Mutating a Minibinder Against Nucleoside 2-Deoxyribosyltransferase

The target is a bacterial nucleoside 2-deoxyribosyltransferase.

Target sequence: MGGLSRPEKSVYLAGAIERAPDGGATWRSRVQALLTQLGFSVFNPCIEEFEVLDAEEKKHFRQWKTENPERFQKAIRKILDRDLHHLMHHTALIVCYFDRYAMEGAGTAGELTLAYWAGIPVYLVLGIPRADVPSWILGCATRIFEDFTSLEEAFREHCRNGQVSAMVAGGGHGL

Starting binder sequence: GLTFKEKAKIQEEIFELLDKHGDKMPIEELIDLQAAAEALLYQMMRAKETDEDIEQFEKHKKRVEKWMRKLAKR

Here is the predicted structure of the unmutated complex.
Amino acid sequence: MGGLSRPEKSVYLAGAIERAPDGGATWRSRVQALLTQLGFSVFNPCIEEFEVLDAEEKKHFRQWKTENPERFQKAIRKILDRDLHHLMHHTALIVCYFDRYAMEGAGTAGELTLAYWAGIPVYLVLGIPRADVPSWILGCATRIFEDFTSLEEAFREHCRNGQVSAMVAGGGHGL
Amino acid sequence: GLTFKEKAKIQEEIFELLDKHGDKMPIEELIDLQAAAEALLYQMMRAKETDEDIEQFEKHKKRVEKWMRKLAKR
């Protein structure tokens, strides 16, 4: 069961959140809906962000980045701990959208590096020309896709090729 | 951009379409509509300010999750 999730493990949707104008929600929502229909469990960190923060943190967290760095760090560590725990213990595959916003931040590169080191497959979707993608990021990738259309077709093709053996188990299967 | 209340109103329109047609609509249309609902839920999450907004966001989150589970069964 190489690169695709089983029912107990999920596909982690990595990419820019803080720097992305829409928080990376548009592409994640599309991928999440497709993969869910195909039988995959999906971890979407955009939506899960507030589940670990208390009411005061939810209300003030973003202001604290500049106005109260100590409280900000405590809050961001809750998010880091949740996300990295999920990545390291519950993730069968990363789908990463690497655009200019992901390149400008640090979180995506960190997640890809951890995945590479841990042997978690990385499906990288390019949001900038390949020549502009840092060598380190390309090195973390298991497969590289020039667009989401190609990524989505790869998932559909995988499910078609294994469909006979996997449909009883809820759609998840190995490569 | 749109306010939280304006986003929530659009989301209620999406839920109306899902409730009325979601069990029968073609799968690619269901995927597109569910994706739109999830993207809008994120925008609502970022736009919420008041305790009323938070309560409404949590109700909408549950409805988006309901339709995600239904999508998984199609």

Every structure and binding outcome here is a computed prediction, not a measurement.

Q: Do the binder mutations Ala35 to Tyr, Glu38 to Ser and Arg46 to Thr improve recognition of the target?

A: No, predicted recognition worsens sharply, and the mutant cannot be placed reliably. In the starting design, our incumbent, Ala35 rests on target Ser29, Glu38 meets target Ser29 and Gln32, and Arg46 sits near the like-charged target Arg62. Tyrosine may be too bulky, but no mutation is isolated.

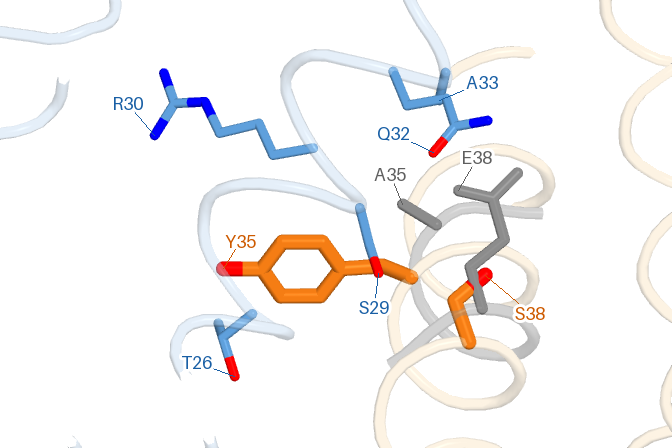
Ala35 to Tyr and Glu38 to Ser near target Ser29 and Gln32, with old side chains gray, new ones orange and target residues blue. Here and below, any dashes link polar atoms that lie close in one sampled model; a bond that most other predictions lack is treated as absent in the text.

Q: With Ala35 to Asn, Met68 to Leu and Ala72 to Ile, does the binder retain, exceed or fall short of the incumbent's binding?

A: It is predicted to fall far short, with no dependable pose. Beyond changing Ala35 again, this mutant replaces the methionine lying on target Gln32 and Thr36 and enlarges an alanine that grazes target Thr36 and Gln37. Crowding is plausible, though we cannot say where.

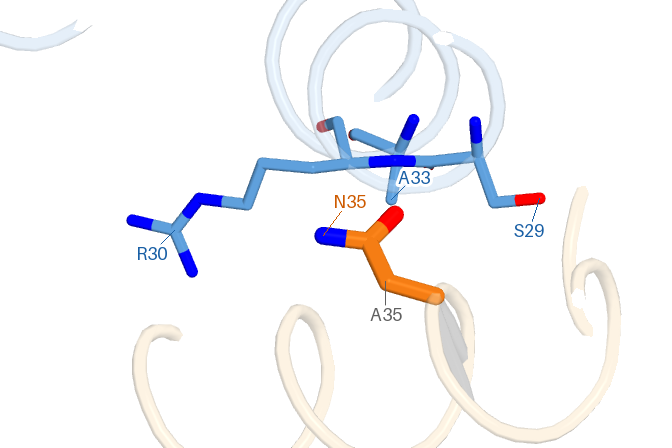
Ala35 to Asn, overlaid on the earlier pose, near target Ser29, Arg30 and Ala33.

Q: If we swap in Arg74 to Asp, does the binder hold on any differently?

A: Yes, the modelled hold is far weaker, and the pose becomes uncertain. The binder's terminal arginine only brushes target Gln37, so its contacts do not explain the cost of reversing its charge.

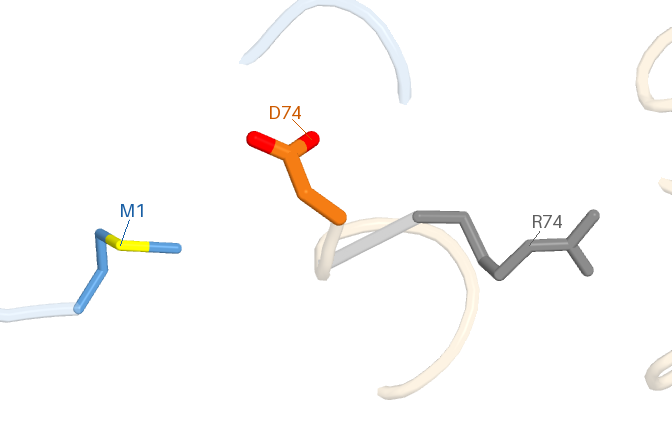
Arg74 to Asp, shown with target Met1.

Q: What is the expected outcome of Ile31 to Val, Leu71 to Phe and Arg74 to Glu?

A: Probably much diminished binding, with no trustworthy placement. Binder Ile31 lies against target Ala33, Leu34 and Gln37, and binder Leu71 shares Ala33 and Gln37. Resizing both could spoil that fit, but an acid at position 74 has already proved costly alone.

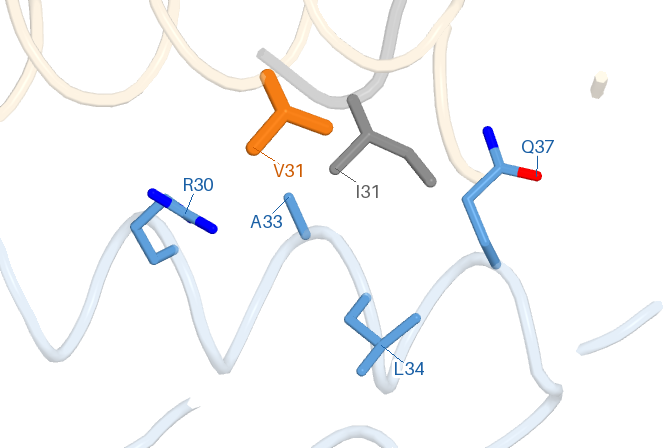
Ile31 to Val near target Ala33, Leu34 and Gln37.

Q: Is binding preserved, improved or reduced following Tyr42 to Lys?

A: Greatly reduced in the prediction, which settles on no clear pose. The binder's tyrosine spreads across target Asp22, Gly23, Ala25 and Cys46. A thin, charged lysine presumably cannot replace that broad ring, even with an aspartate nearby.

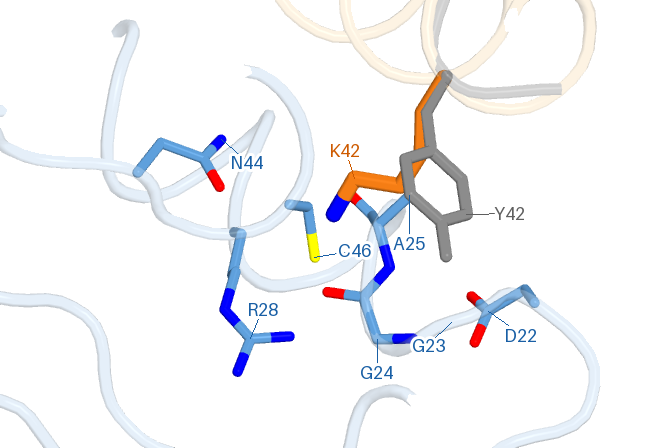
Tyr42 to Lys, overlaid on the earlier pose, near target Asp22, Gly23, Ala25 and Cys46.

Q: How would Ile27 to Leu, Asp32 to Met and Ala35 to Val change the interaction?

A: They are predicted to weaken it greatly, leaving the placement in doubt. In the incumbent, Ile27 touches target Gln37 and Asp32 forms a salt bridge with target Arg30. Methionine cannot supply that charge pairing, and valine adds bulk where Ala35 meets target Ser29. Any of these changes could contribute.

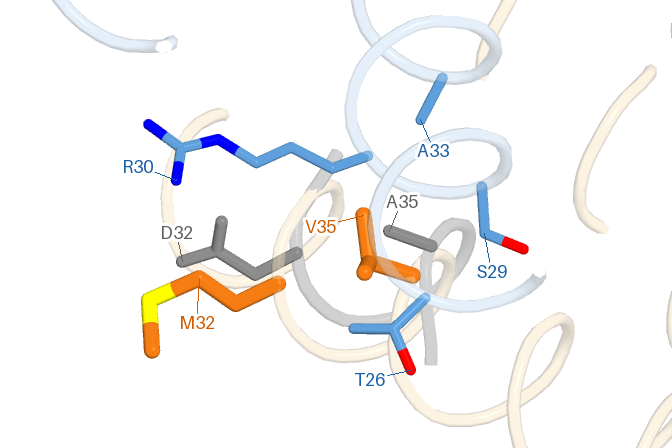
Ala35 to Val and Asp32 to Met near target Ser29 and Arg30.

Q: Do Met45 to Phe, Met68 to Pro and Arg74 to Trp confer better recognition?

A: No, computed recognition is far worse, with no convincing pose. Binder Met45 touches target Phe50, a reasonable partner for a ring. But proline at 68 may disrupt the binder's third helix where it meets target Gln32 and Thr36, and Arg74 is gone too, so we cannot judge the phenylalanine.

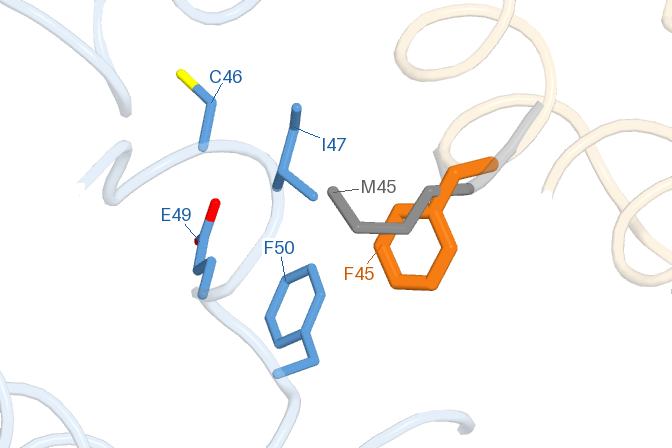
Met45 to Phe near target Ile47, Glu49 and Phe50.

Q: Does a mutant with Ala39 to Met, Arg46 to Lys and Met68 to Lys match, exceed or trail the incumbent?

A: It trails far behind in predicted binding and docks unreliably. Binder Ala39 makes a backbone hydrogen bond to target Ser29, a close approach that methionine might obstruct. Lysine keeps position 46 positive near target Arg62 and puts charge into the packing at 68. Their effects cannot be separated.

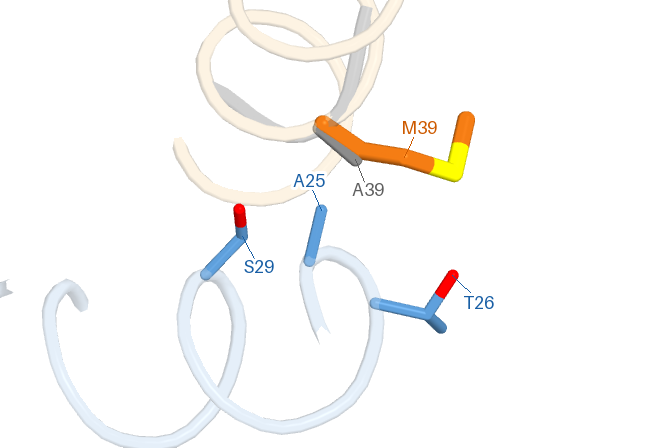
Ala39 to Met, overlaid on the earlier pose, near target Ala25, Thr26 and Ser29.

Q: If we introduce Ile31 to Val, Ala39 to Asn and Lys61 to Ile, does the binder's grip change?

A: Yes, it is expected to loosen greatly, and no firm pose emerges. The mutant trims the side chain facing target Leu34, enlarges the one beside target Ser29, and removes the charge that binder Lys61 pairs with target Glu51. Each is a possible cause.

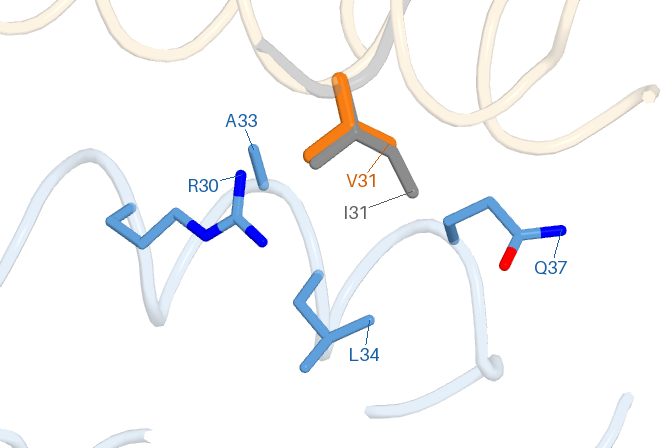
Ile31 to Val, overlaid on the earlier pose, near target Ala33, Leu34 and Gln37.

Q: What binding outcome should we expect from Met45 to Tyr?

A: Probably much improved binding, and this mutant becomes the incumbent. Where methionine touched only target Phe50, tyrosine also reaches target Ile47 and Glu49, suggesting that a flat ring covers this patch better. Binder Tyr42 also trades target Gly23 for Ile47 and a hydrogen bond to Asn44.

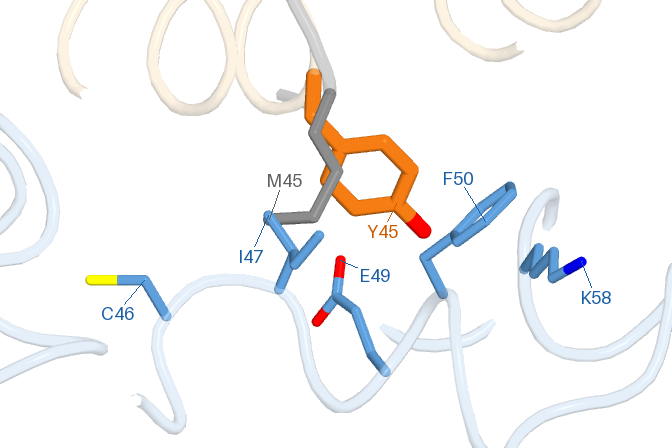
Met45 to Tyr near target Ile47, Glu49 and Phe50.

Q: Following Lys48 to Ile, is binding preserved, improved or reduced?

A: Improved, by prediction, so the mutation joins Tyr45 in the incumbent. This lysine in a binder loop had no steady partner, whereas isoleucine nestles against target Phe50 and Lys59, probably extending the nonpolar contact. Nearby, binder Leu41 picks up target Ile47 as Tyr45 releases it, and Tyr42 gives up target Asn44 for Gly23.

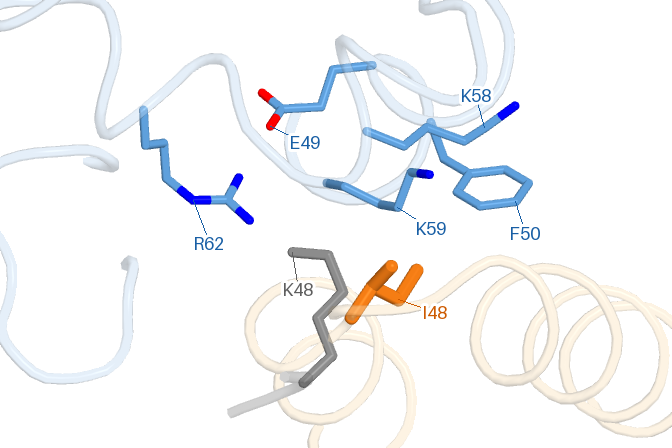
Lys48 to Ile near target Phe50 and Lys59.

Q: How would Glu38 to Ala, Ala39 to Glu and Leu71 to Ile alter the interaction?

A: They would weaken it, the model predicts, so the incumbent stays. Binder Ala38 keeps little of the glutamate's contact with target Ser29. Binder Glu39 hydrogen-bonds to target Thr26 but lands by the like-charged Asp22, while Ile71 still touches target Ala33. Elsewhere, binder Glu28 loses its salt bridge to target Arg156, and Ile31 leaves target Leu34 and Gln37. The new contacts apparently cannot repay these losses.

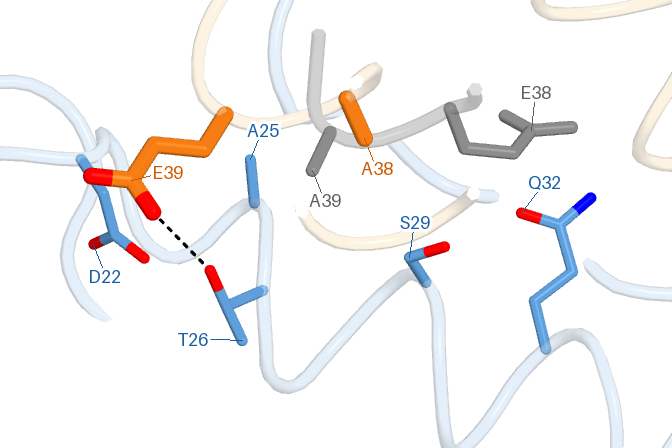
Ala39 to Glu and Glu38 to Ala near target Asp22, Thr26 and Ser29.

Q: Do Gln34 to Val, Glu49 to Arg and Glu65 to Lys improve recognition?

A: Yes, predicted recognition improves, and all three enter the incumbent. In the binder, Val34 loses the glutamine's contact with target Ala33, position 49 still only skims target Lys59, and position 65 has no lasting partner. Binder Ala72 does settle onto target Thr36, but the contacts hardly explain the gain, and no single mutation earns the credit.

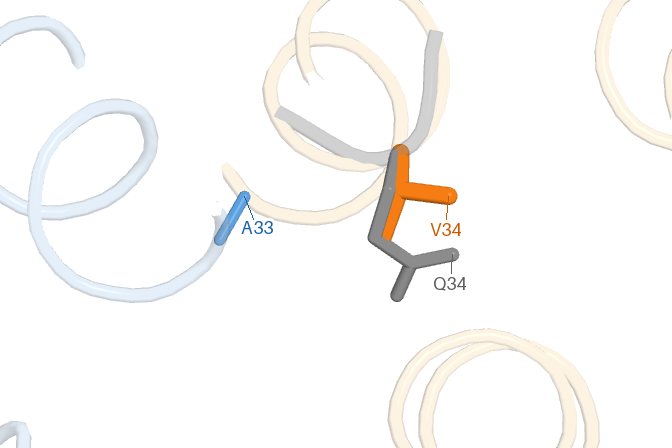
Gln34 to Val near target Ala33.

Q: Does the Tyr45 to Phe mutant retain, exceed or fall short of the incumbent's binding?

A: It roughly retains the predicted binding, and we keep tyrosine. Phenylalanine lacks the hydrogen bond that Tyr45 now makes to target Glu49, yet still lies against Glu49 and Phe50. The ring seems to matter more than the hydroxyl, which also casts suspicion on the mutations that accompanied Phe45 earlier.

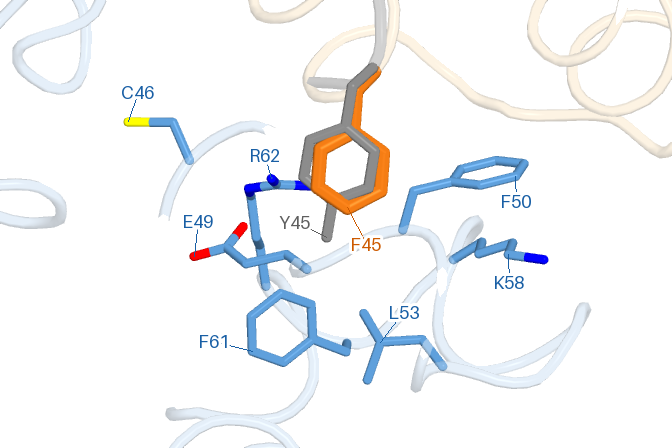
Tyr45 to Phe near target Glu49 and Phe50.

Q: If we swap in Asp51 to Ser, does the binder hold on any differently?

A: Not really; the computed hold is about the same, and the incumbent stands. The binder's aspartate forms a salt bridge with target Lys59, which serine scarcely reaches. Perhaps water competes well for these charges, leaving the bridge worth little.

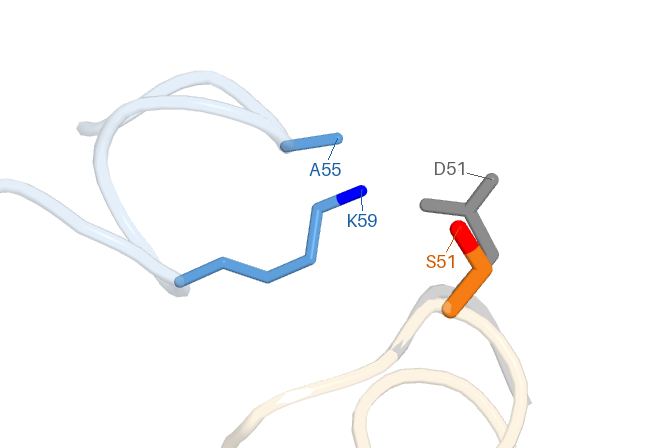
Asp51 to Ser near target Ala55 and Lys59.

Q: What is the expected outcome of Leu71 to Asn?

A: Probably much diminished binding, so leucine stays. It packs against target Ala33 and Gln37, while asparagine keeps the Gln37 contact and hydrogen-bonds to the Ala33 backbone. That bond seems a poor exchange for nonpolar packing, since a polar amide must shed water to make it.

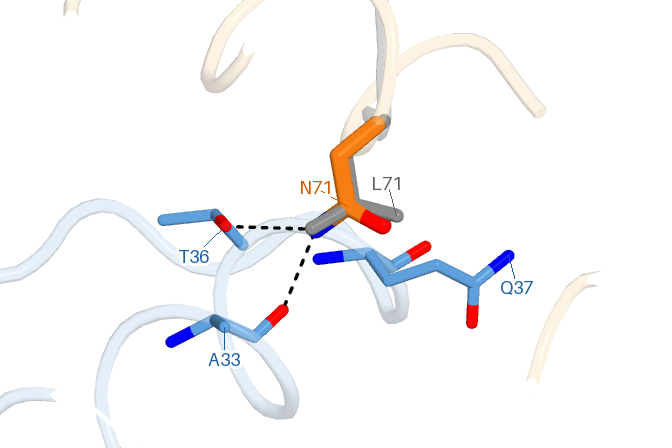
Leu71 to Asn near target Ala33, Thr36 and Gln37.

The best design overall carries Met45 to Tyr, Lys48 to Ile, Gln34 to Val, Glu49 to Arg and Glu65 to Lys. It is predicted to bind far better than the start, with a confidently modelled interface.

Final binder sequence: GLTFKEKAKIQEEIFELLDKHGDKMPIEELIDLVAAAEALLYQMYRAIRTDEDIEQFEKHKKRVKKWMRKLAKR

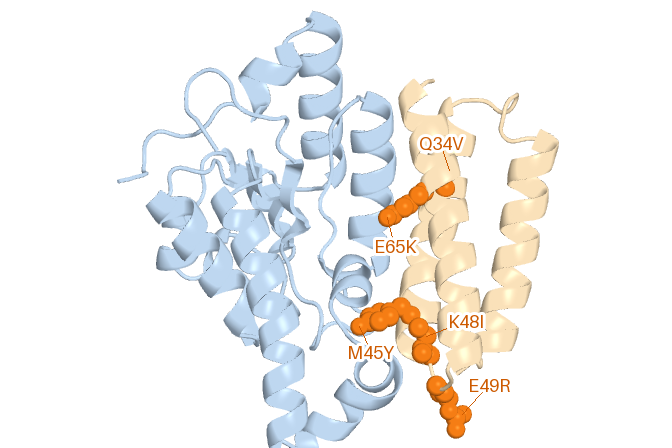
The final complex, with the target pale blue, the binder pale orange and side chains that differ from the start as orange spheres.

So what does this target want? Single mutations show the predictions favoring an aromatic ring at binder position 45 and a nonpolar isoleucine at 48, both against target Phe50. They also favor Tyr42 over lysine beside target Gly23, Ala25 and Cys46, and Leu71 over asparagine on target Ala33 and Gln37. The Tyr45 hydroxyl and the Asp51 salt bridge look dispensable.

Combined mutations give weaker evidence for keeping binder positions 35 and 39 small beside target Ser29, and Ile31 and Met68 against the same target helix. They likewise suggest preserving the salt bridges from binder Glu28, Asp32 and Lys61 to target Arg156, Arg30 and Glu51. Binder Val34, Arg49 and Lys65 are favored only as a set. The predictions argue against an acid at binder position 74, and against trading nonpolar packing for an extra hydrogen bond.